# Designing a minibinder against the head-tail joining protein

How can a binder cover exposed hydrocarbon without stripping water from nearby polar groups and leaving them unpaired? This site on the head-tail joining protein posed that problem, because its helices and loops mixed nonpolar, polar and acidic side chains.

Target sequence: MITVAEIKNNLRIDYDEDDTYLEMLLGAAQLYILGSIEVTVLPDDPKTNTLVFMLVSLWYENRVPATNAIQQQVPFTITAMIHQLRGVV

Starting binder, 93 residues: SEKEVFDKIVEELREILKLVKKGGKGFDEAYEKAKKLVEKLEELAKKSEKTAQIEFLIKMAKVLVKVIKKGEISYVEDLIELIKYFIKVIKRQ

Predicted starting complex, target first:
């Protein structure tokens, strides 16, 4: 499971100020993926981790309230990977 | 029923927000209610077929406990609305 520390390393965040916000986004990303592929368990697949990173990065860079960010349409790249992940299940 | 438990959790989230906005002793009461809310979600996860989704709700509720302890009021409202949104999504499934 991806951690806030791994997200911070990937995004080159070297300060702790946003840790609470990143925890919120991580939870939201996981719930988003579960709902999008309509499963009860996240697939044990590298694409799951990639999707989590992509969603958190997207929402973090936009710096909007998390509820607004997750209701917006996601980029084509994320939609395509969600489609591929459905195939794994 | 599972839906009734979720409805009670949503009401508890509204109470937590009101307590946080009061400040003072309100923070202490909100903190205790948030910890009990985590326990309720943990018990629900043991009984539900939607265990993974509820486990992620538990993670978010644990963040709520942490945010209240730190006194970060702006994050409390955002997090409560986010939890409420995902409860609505899960209930529709």
């Amino acid at each position: 499971m991806i951690t806030v520390a791994e997200i911070k390393n990937n995004l080159r965040i070297d300060y702790d100020e946003d840790d609470t916000y990143l925890e919120m986004l991580l939870g939201a990303a996981q719930l988003y993926i579960l709902g999008s592929i309509e499963v009860t368990v996240l697939p044990d697949d590298p694409k799951t981790n990639t999707l989590v990173f992509m969603l958190v990065s997207l929402w973090y860079e936009n710096r909007v309230p998390a509820t607004n960010a997750i209701q917006q349409q996601v980029p084509f790249t994320i939609t395509a990977m969600i489609h591929q992940l459905r195939g794994v299940v | 029923s599972e839906k009734e438990v979720f409805d009670k959790i949503v009401e508890e989230l509204r109470e937590i927000l009101k307590l946080v906005k009061k400040g003072g002793k309100g923070f202490d009461e909100a903190y205790e209610k948030a910890k009990k809310l985590v326990e309720k979600l943990e018990e629900l996860a043991k009984k539900s077929e939607k265990t993974a989704q509820i486990e992620f709700l538990i993670k978010m509720a644990k963040v709520l406990v942490k945010v209240i302890k730190k006194g970060e009021i702006s994050y409390v409202e955002d997090l409560i609305e986010l939890i409420k949104y995902f409860i609505k999504v899960i209930k529709r499934q």

All structures and binding outcomes here were predicted by computer, and none was measured. Each round mutated the best design so far, called the baseline.

## Round 1: F56D

F56, on binder helix 3, lay against target Q30, L31 and L34. With aspartate there, the design ranked lower. It could not be placed reliably on the target, perhaps because a short, charged side chain covered the leucines poorly.

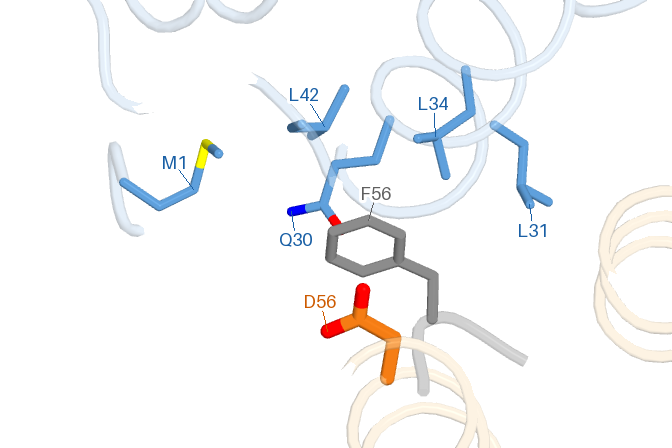
F56D near target Q30, L31 and L34, with the old side chain gray, the new one orange and target residues blue. Dashes in these pictures mark polar contacts in a single prediction; the text follows the consensus of the predictions, so the two can differ.

## Round 2: Y85E

On binder helix 4, Y85 contacted target I70. Glutamate brought a predicted gain and entered the baseline. E85 met target L31 in a shifted pose, while binder D78 and E81 reached target T67, so the benefit may have come from repositioning.

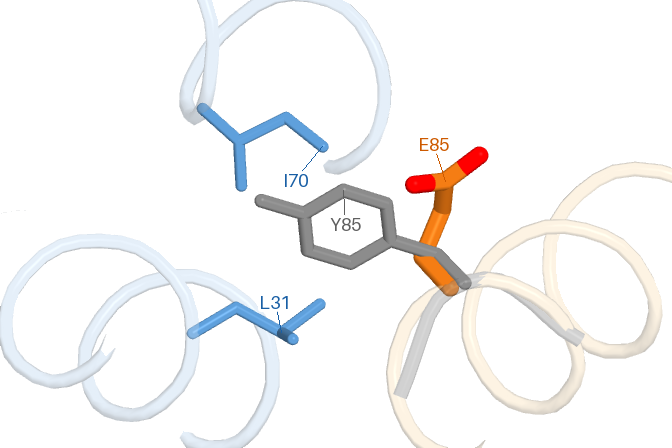
Y85E with target L31 and I70, the old binder overlaid on the new pose.

## Round 3: Q53I+K59M+Y75R+F86Y

Binder Q53 touched target T40 and V41, Y75 touched target T20 and M24, and F86 touched target G27 and L31; K59 had no steady partner. Predicted binding was reduced. R75 hydrogen-bonded to target T20, but binder L82 lost target M24 and T67. No single mutation could be blamed.

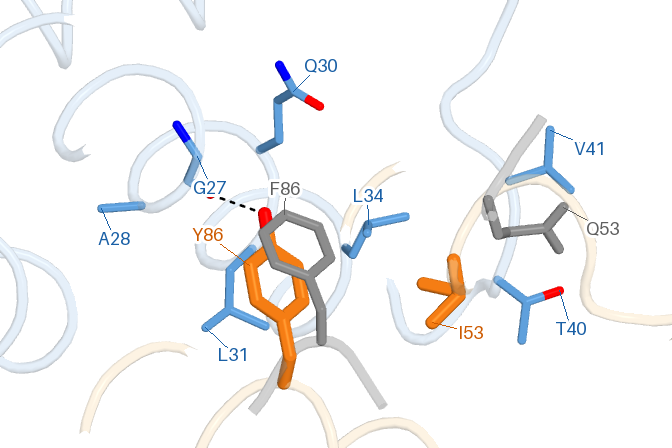
F86Y and Q53I near target G27, L31, L34 and T40.

## Round 4: D78Q

Binder D78 rested against target T67. Glutamine left predicted binding essentially unchanged and was not kept. It added contact with target M24 and a hydrogen bond to the target A66 backbone, possibly offset by binder E72 losing its bond to target T20.

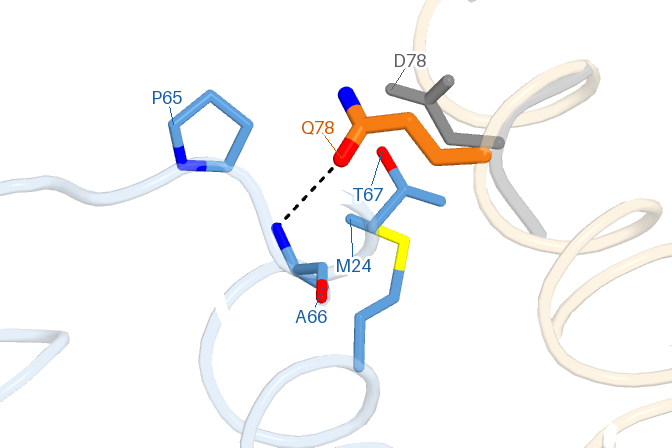
D78Q beside target M24, A66 and T67.

## Round 5: F56L+V67E

Binder F56 now contacted target Q30, and V67 grazed target T20. The double mutant ranked higher and became the baseline. As the pose shifted, L56 covered target Q30 and L31, and E67 hydrogen-bonded to target T20. Either the packing or the polar pairing could have helped.

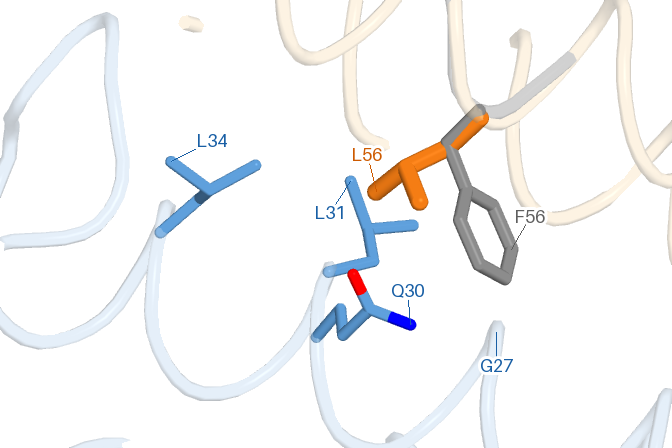
F56L with target Q30 and L31, the old binder overlaid on the new pose.

## Round 6: Q53I+L82S

Binder Q53 lay on target L31, while L82 spanned target M24, A66 and T67. The predicted loss was large, and no dependable pose emerged. Serine plausibly left a gap between those target helices, although its effect was not isolated.

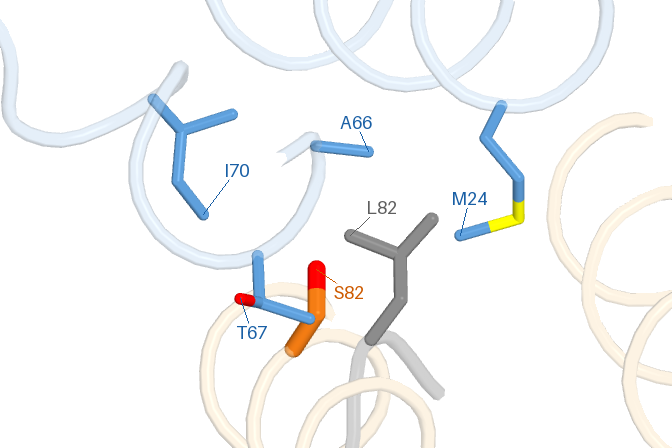
L82S with target M24, A66, T67 and I70.

## Round 7: L56E

Binder L56 covered target Q30 and L31. Glutamate was predicted to be very damaging. In an altered pose, it hydrogen-bonded to target Q30 but gave up the packing. Together with F56D, this suggested a need for nonpolar surface here.

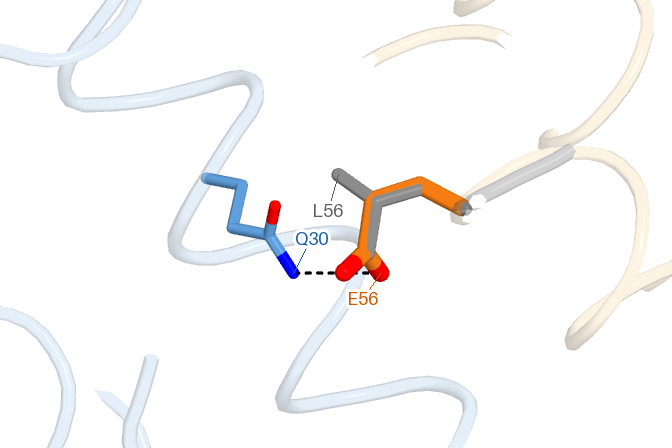
L56E with target Q30, the old binder overlaid on the new pose.

## Round 8: D78Q

In the current baseline, D78 only brushed target M24 and T67. Predicted binding improved with glutamine, which was carried forward. Q78 settled against target M24. A neutral amide probably suited methionine better than a charge did, though round 4 showed that the benefit depended on context.

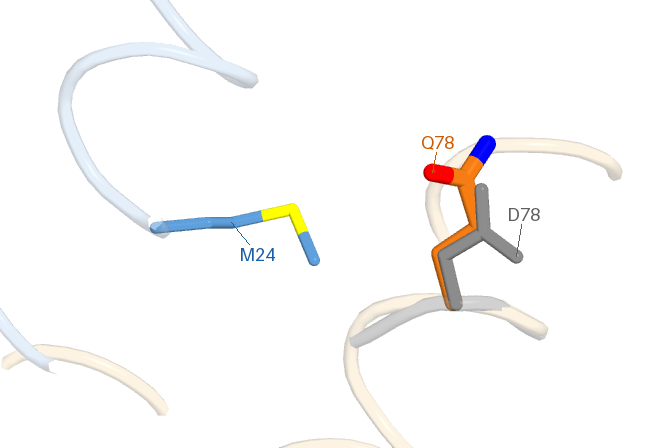
D78Q beside target M24.

## Round 9: F6Y+Q53E+E67V+Q78D

Binder Q53 contacted target L31 and L34, E67 bonded to target T20, and Q78 met target M24; F6 had no stable target contact. The predicted effect was negative. The pose moved, E53 turned to target T40 and V41, and Y6 stayed uninvolved. Reversing the earlier mutations at 67 and 78 removed interactions that may have mattered.

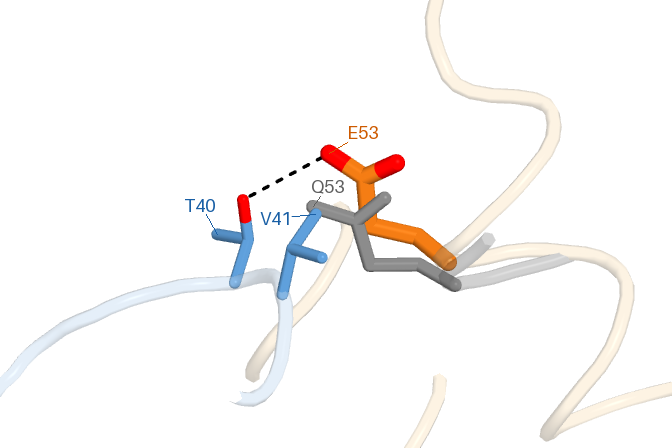
Q53E with target T40 and V41, the old binder overlaid on the new pose.

## Round 10: F86Y

Binder F86 nestled among target G27, A28, L31 and I70. Tyrosine ranked far lower. It hydrogen-bonded to the target G27 backbone but lost target A28 and I70, suggesting that accommodating the hydroxyl cost valuable packing.

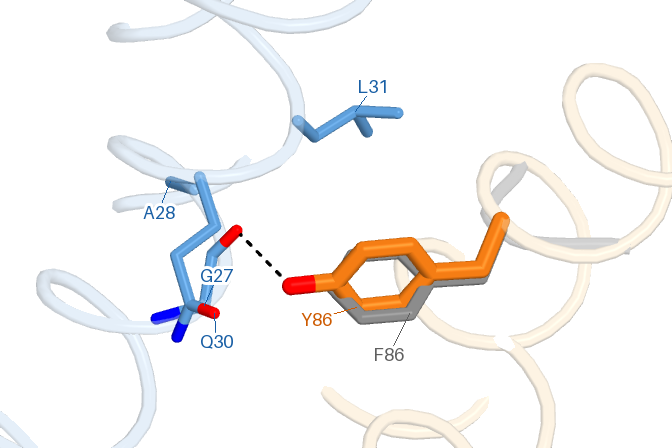
F86Y with target G27, A28 and L31, the old binder overlaid on the new pose.

## Round 11: L56R+K62R+L82F+Q93N

Binder L56 contacted target Q30 and L31, and L82 contacted target M24, A66 and T67. Q93 skimmed target L31 and G35, while K62 lacked a steady partner. Predicted binding was sharply reduced, even though R56 formed a salt bridge with target E23 and F82 made broader contact. Losing L56 was one possible cause, but the mutations were not separated.

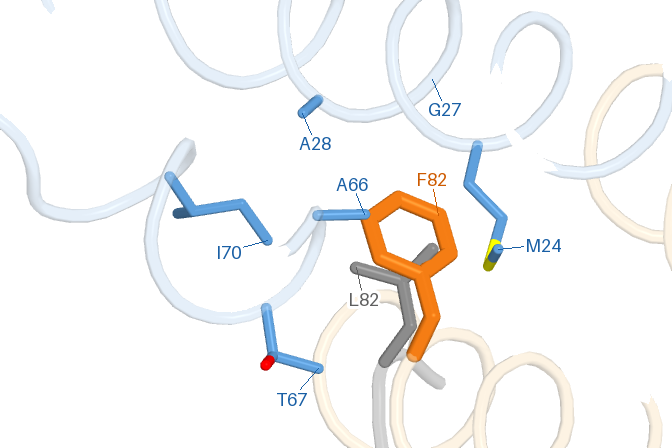
L82F among target M24, A28, A66, T67 and I70.

## Round 12: Q53Y

Binder Q53 lay across target L31 and L34. Tyrosine was predicted to be advantageous and joined the baseline. It kept those contacts, added target T40, and hydrogen-bonded to the backbone of target L34 and V39. The new bonds probably helped because no packing was sacrificed.

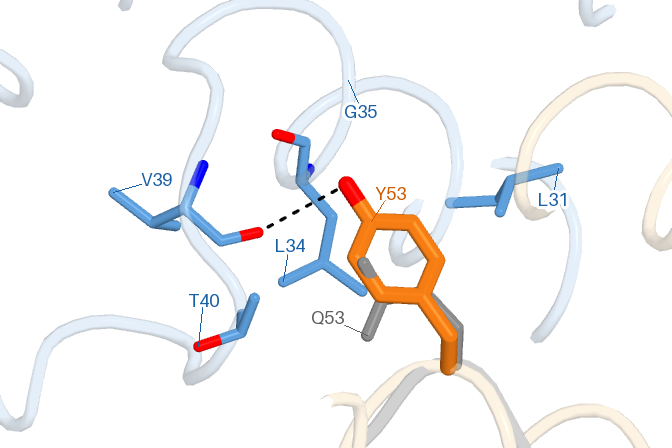
Q53Y with target L31, L34, V39 and T40.

## Round 13: F86Y

With Y53 in place, binder F86 still contacted target G27, A28, L31 and I70. Tyrosine again caused a large predicted loss. Hydrogen bonds to the backbone of target G27 and A28 apparently failed to repay the lost packing against target A28 and I70.

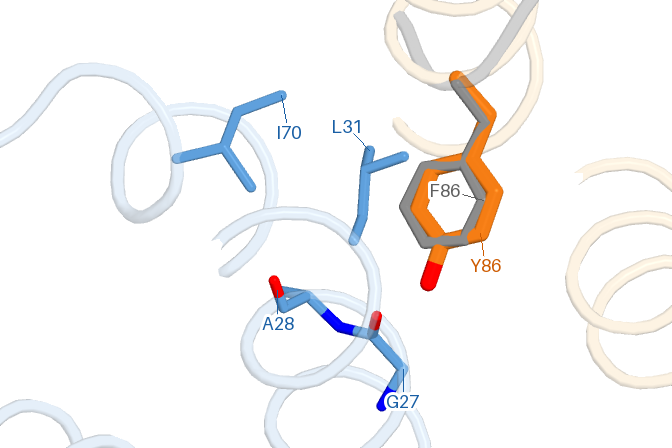
F86Y among target G27, A28, L31 and I70.

## Round 14: M60Q

Binder M60 made only glancing contact with target E23, M24 and G27. The predicted effect of glutamine was strongly negative. Q60 bonded to the target M24 backbone, but the pose shifted and binder Y53 lost its hydrogen bonds, a distant cost that may have outweighed the local addition.

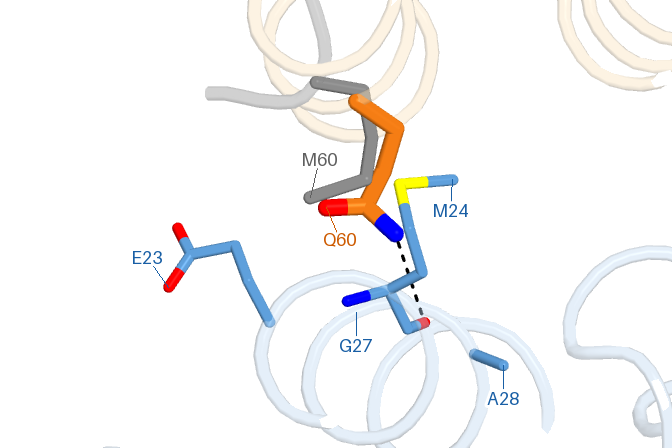
M60Q near target E23, M24 and G27.

## Round 15: A52L

Binder A52 touched target L34 and shared a backbone hydrogen bond with target T40. The leucine variant ranked lower. It additionally reached target V41 and L42 but lost that bond, perhaps because its bulk held the backbones apart.

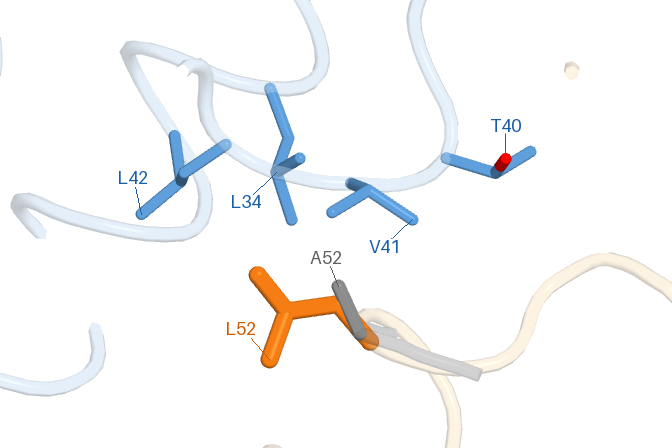
A52L with target L34, T40, V41 and L42.

## Round 16: Y53I+M60Q+V63L+F86Y

Binder Y53 engaged target L31, L34, V39 and T40, and F86 sat among target G27, A28, L31 and I70. M60 and V63 lightly touched the region around target E23. The combination ranked higher and became the baseline.

I53 contacted target L34 and paired its backbone with that of target T40, while L63 met target T20. Q60 and Y86 hydrogen-bonded to the backbone of target E23 and G27, respectively. M60Q and F86Y had each ranked far lower alone, so the mutations appeared to depend on one another; the contacts did not reveal how.

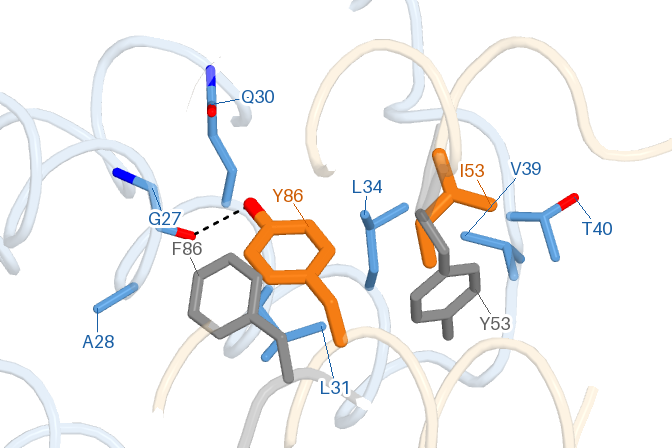
Y53I and F86Y with target G27, L31, L34 and T40.

## Round 17: L82G

Binder L82 now rested on target M24 and A28. Glycine greatly reduced predicted binding. It retained only a faint contact with target T67, probably leaving a cavity and perhaps loosening helix 4.

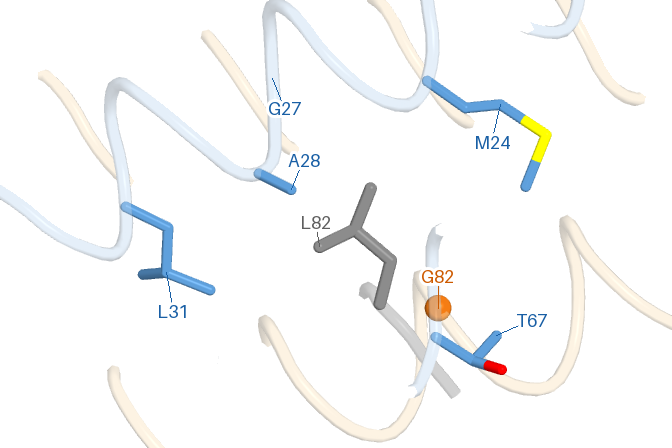
L82G near target M24, A28 and T67.

## Round 18: Q60F+L63Y

Binder Q60 bonded to the target E23 backbone, and L63 contacted target T20. A large predicted loss followed the change to aromatics. F60 met target G27 and Y63 met target T20 and E23, but the hydrogen bond vanished and binder I53 lost target L34. The rings may have been too bulky together.

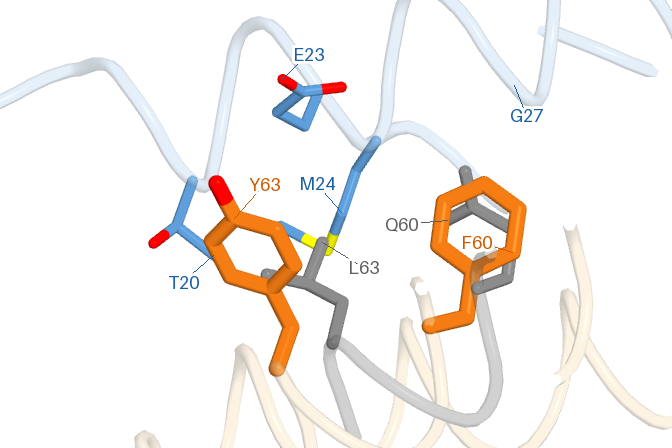
L63Y and Q60F with target T20, E23, M24 and G27.

## The final design

The best design came from round 16 and ranked far higher than the start. It carried Q53I+F56L+M60Q+V63L+V67E+D78Q+Y85E+F86Y, and its interface was predicted with confidence.

Final sequence: SEKEVFDKIVEELREILKLVKKGGKGFDEAYEKAKKLVEKLEELAKKSEKTAIIELLIKQAKLLVKEIKKGEISYVEQLIELIKEYIKVIKRQ

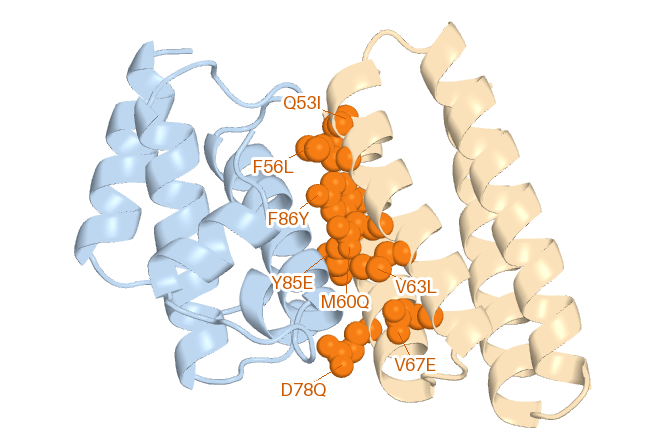
The final complex, with the target pale blue, the binder pale orange and side chains that differ from the start as orange spheres.

## What the target wanted

The predictions favored a nonpolar face on binder helices 3 and 4: leucine at 56 near target Q30, leucine at 82 against target M24 and A28, and Y75 and L79 also covering target M24. Around it, they favored neutral glutamine at 78, glutamate at 85 and small alanine at 52. Tyrosine or, in combination, isoleucine at 53 suited target L34 and T40. Glutamate at 67 paired with target T20, though it was never tested alone.

The predictions argued against charge at 56, very small residues at 82, and aromatics together at 60 and 63. Q60 and Y86 were favored only jointly, alongside I53 and L63; otherwise methionine and phenylalanine were the safer choices. A new hydrogen bond was no guarantee of a predicted gain when it cost existing interactions.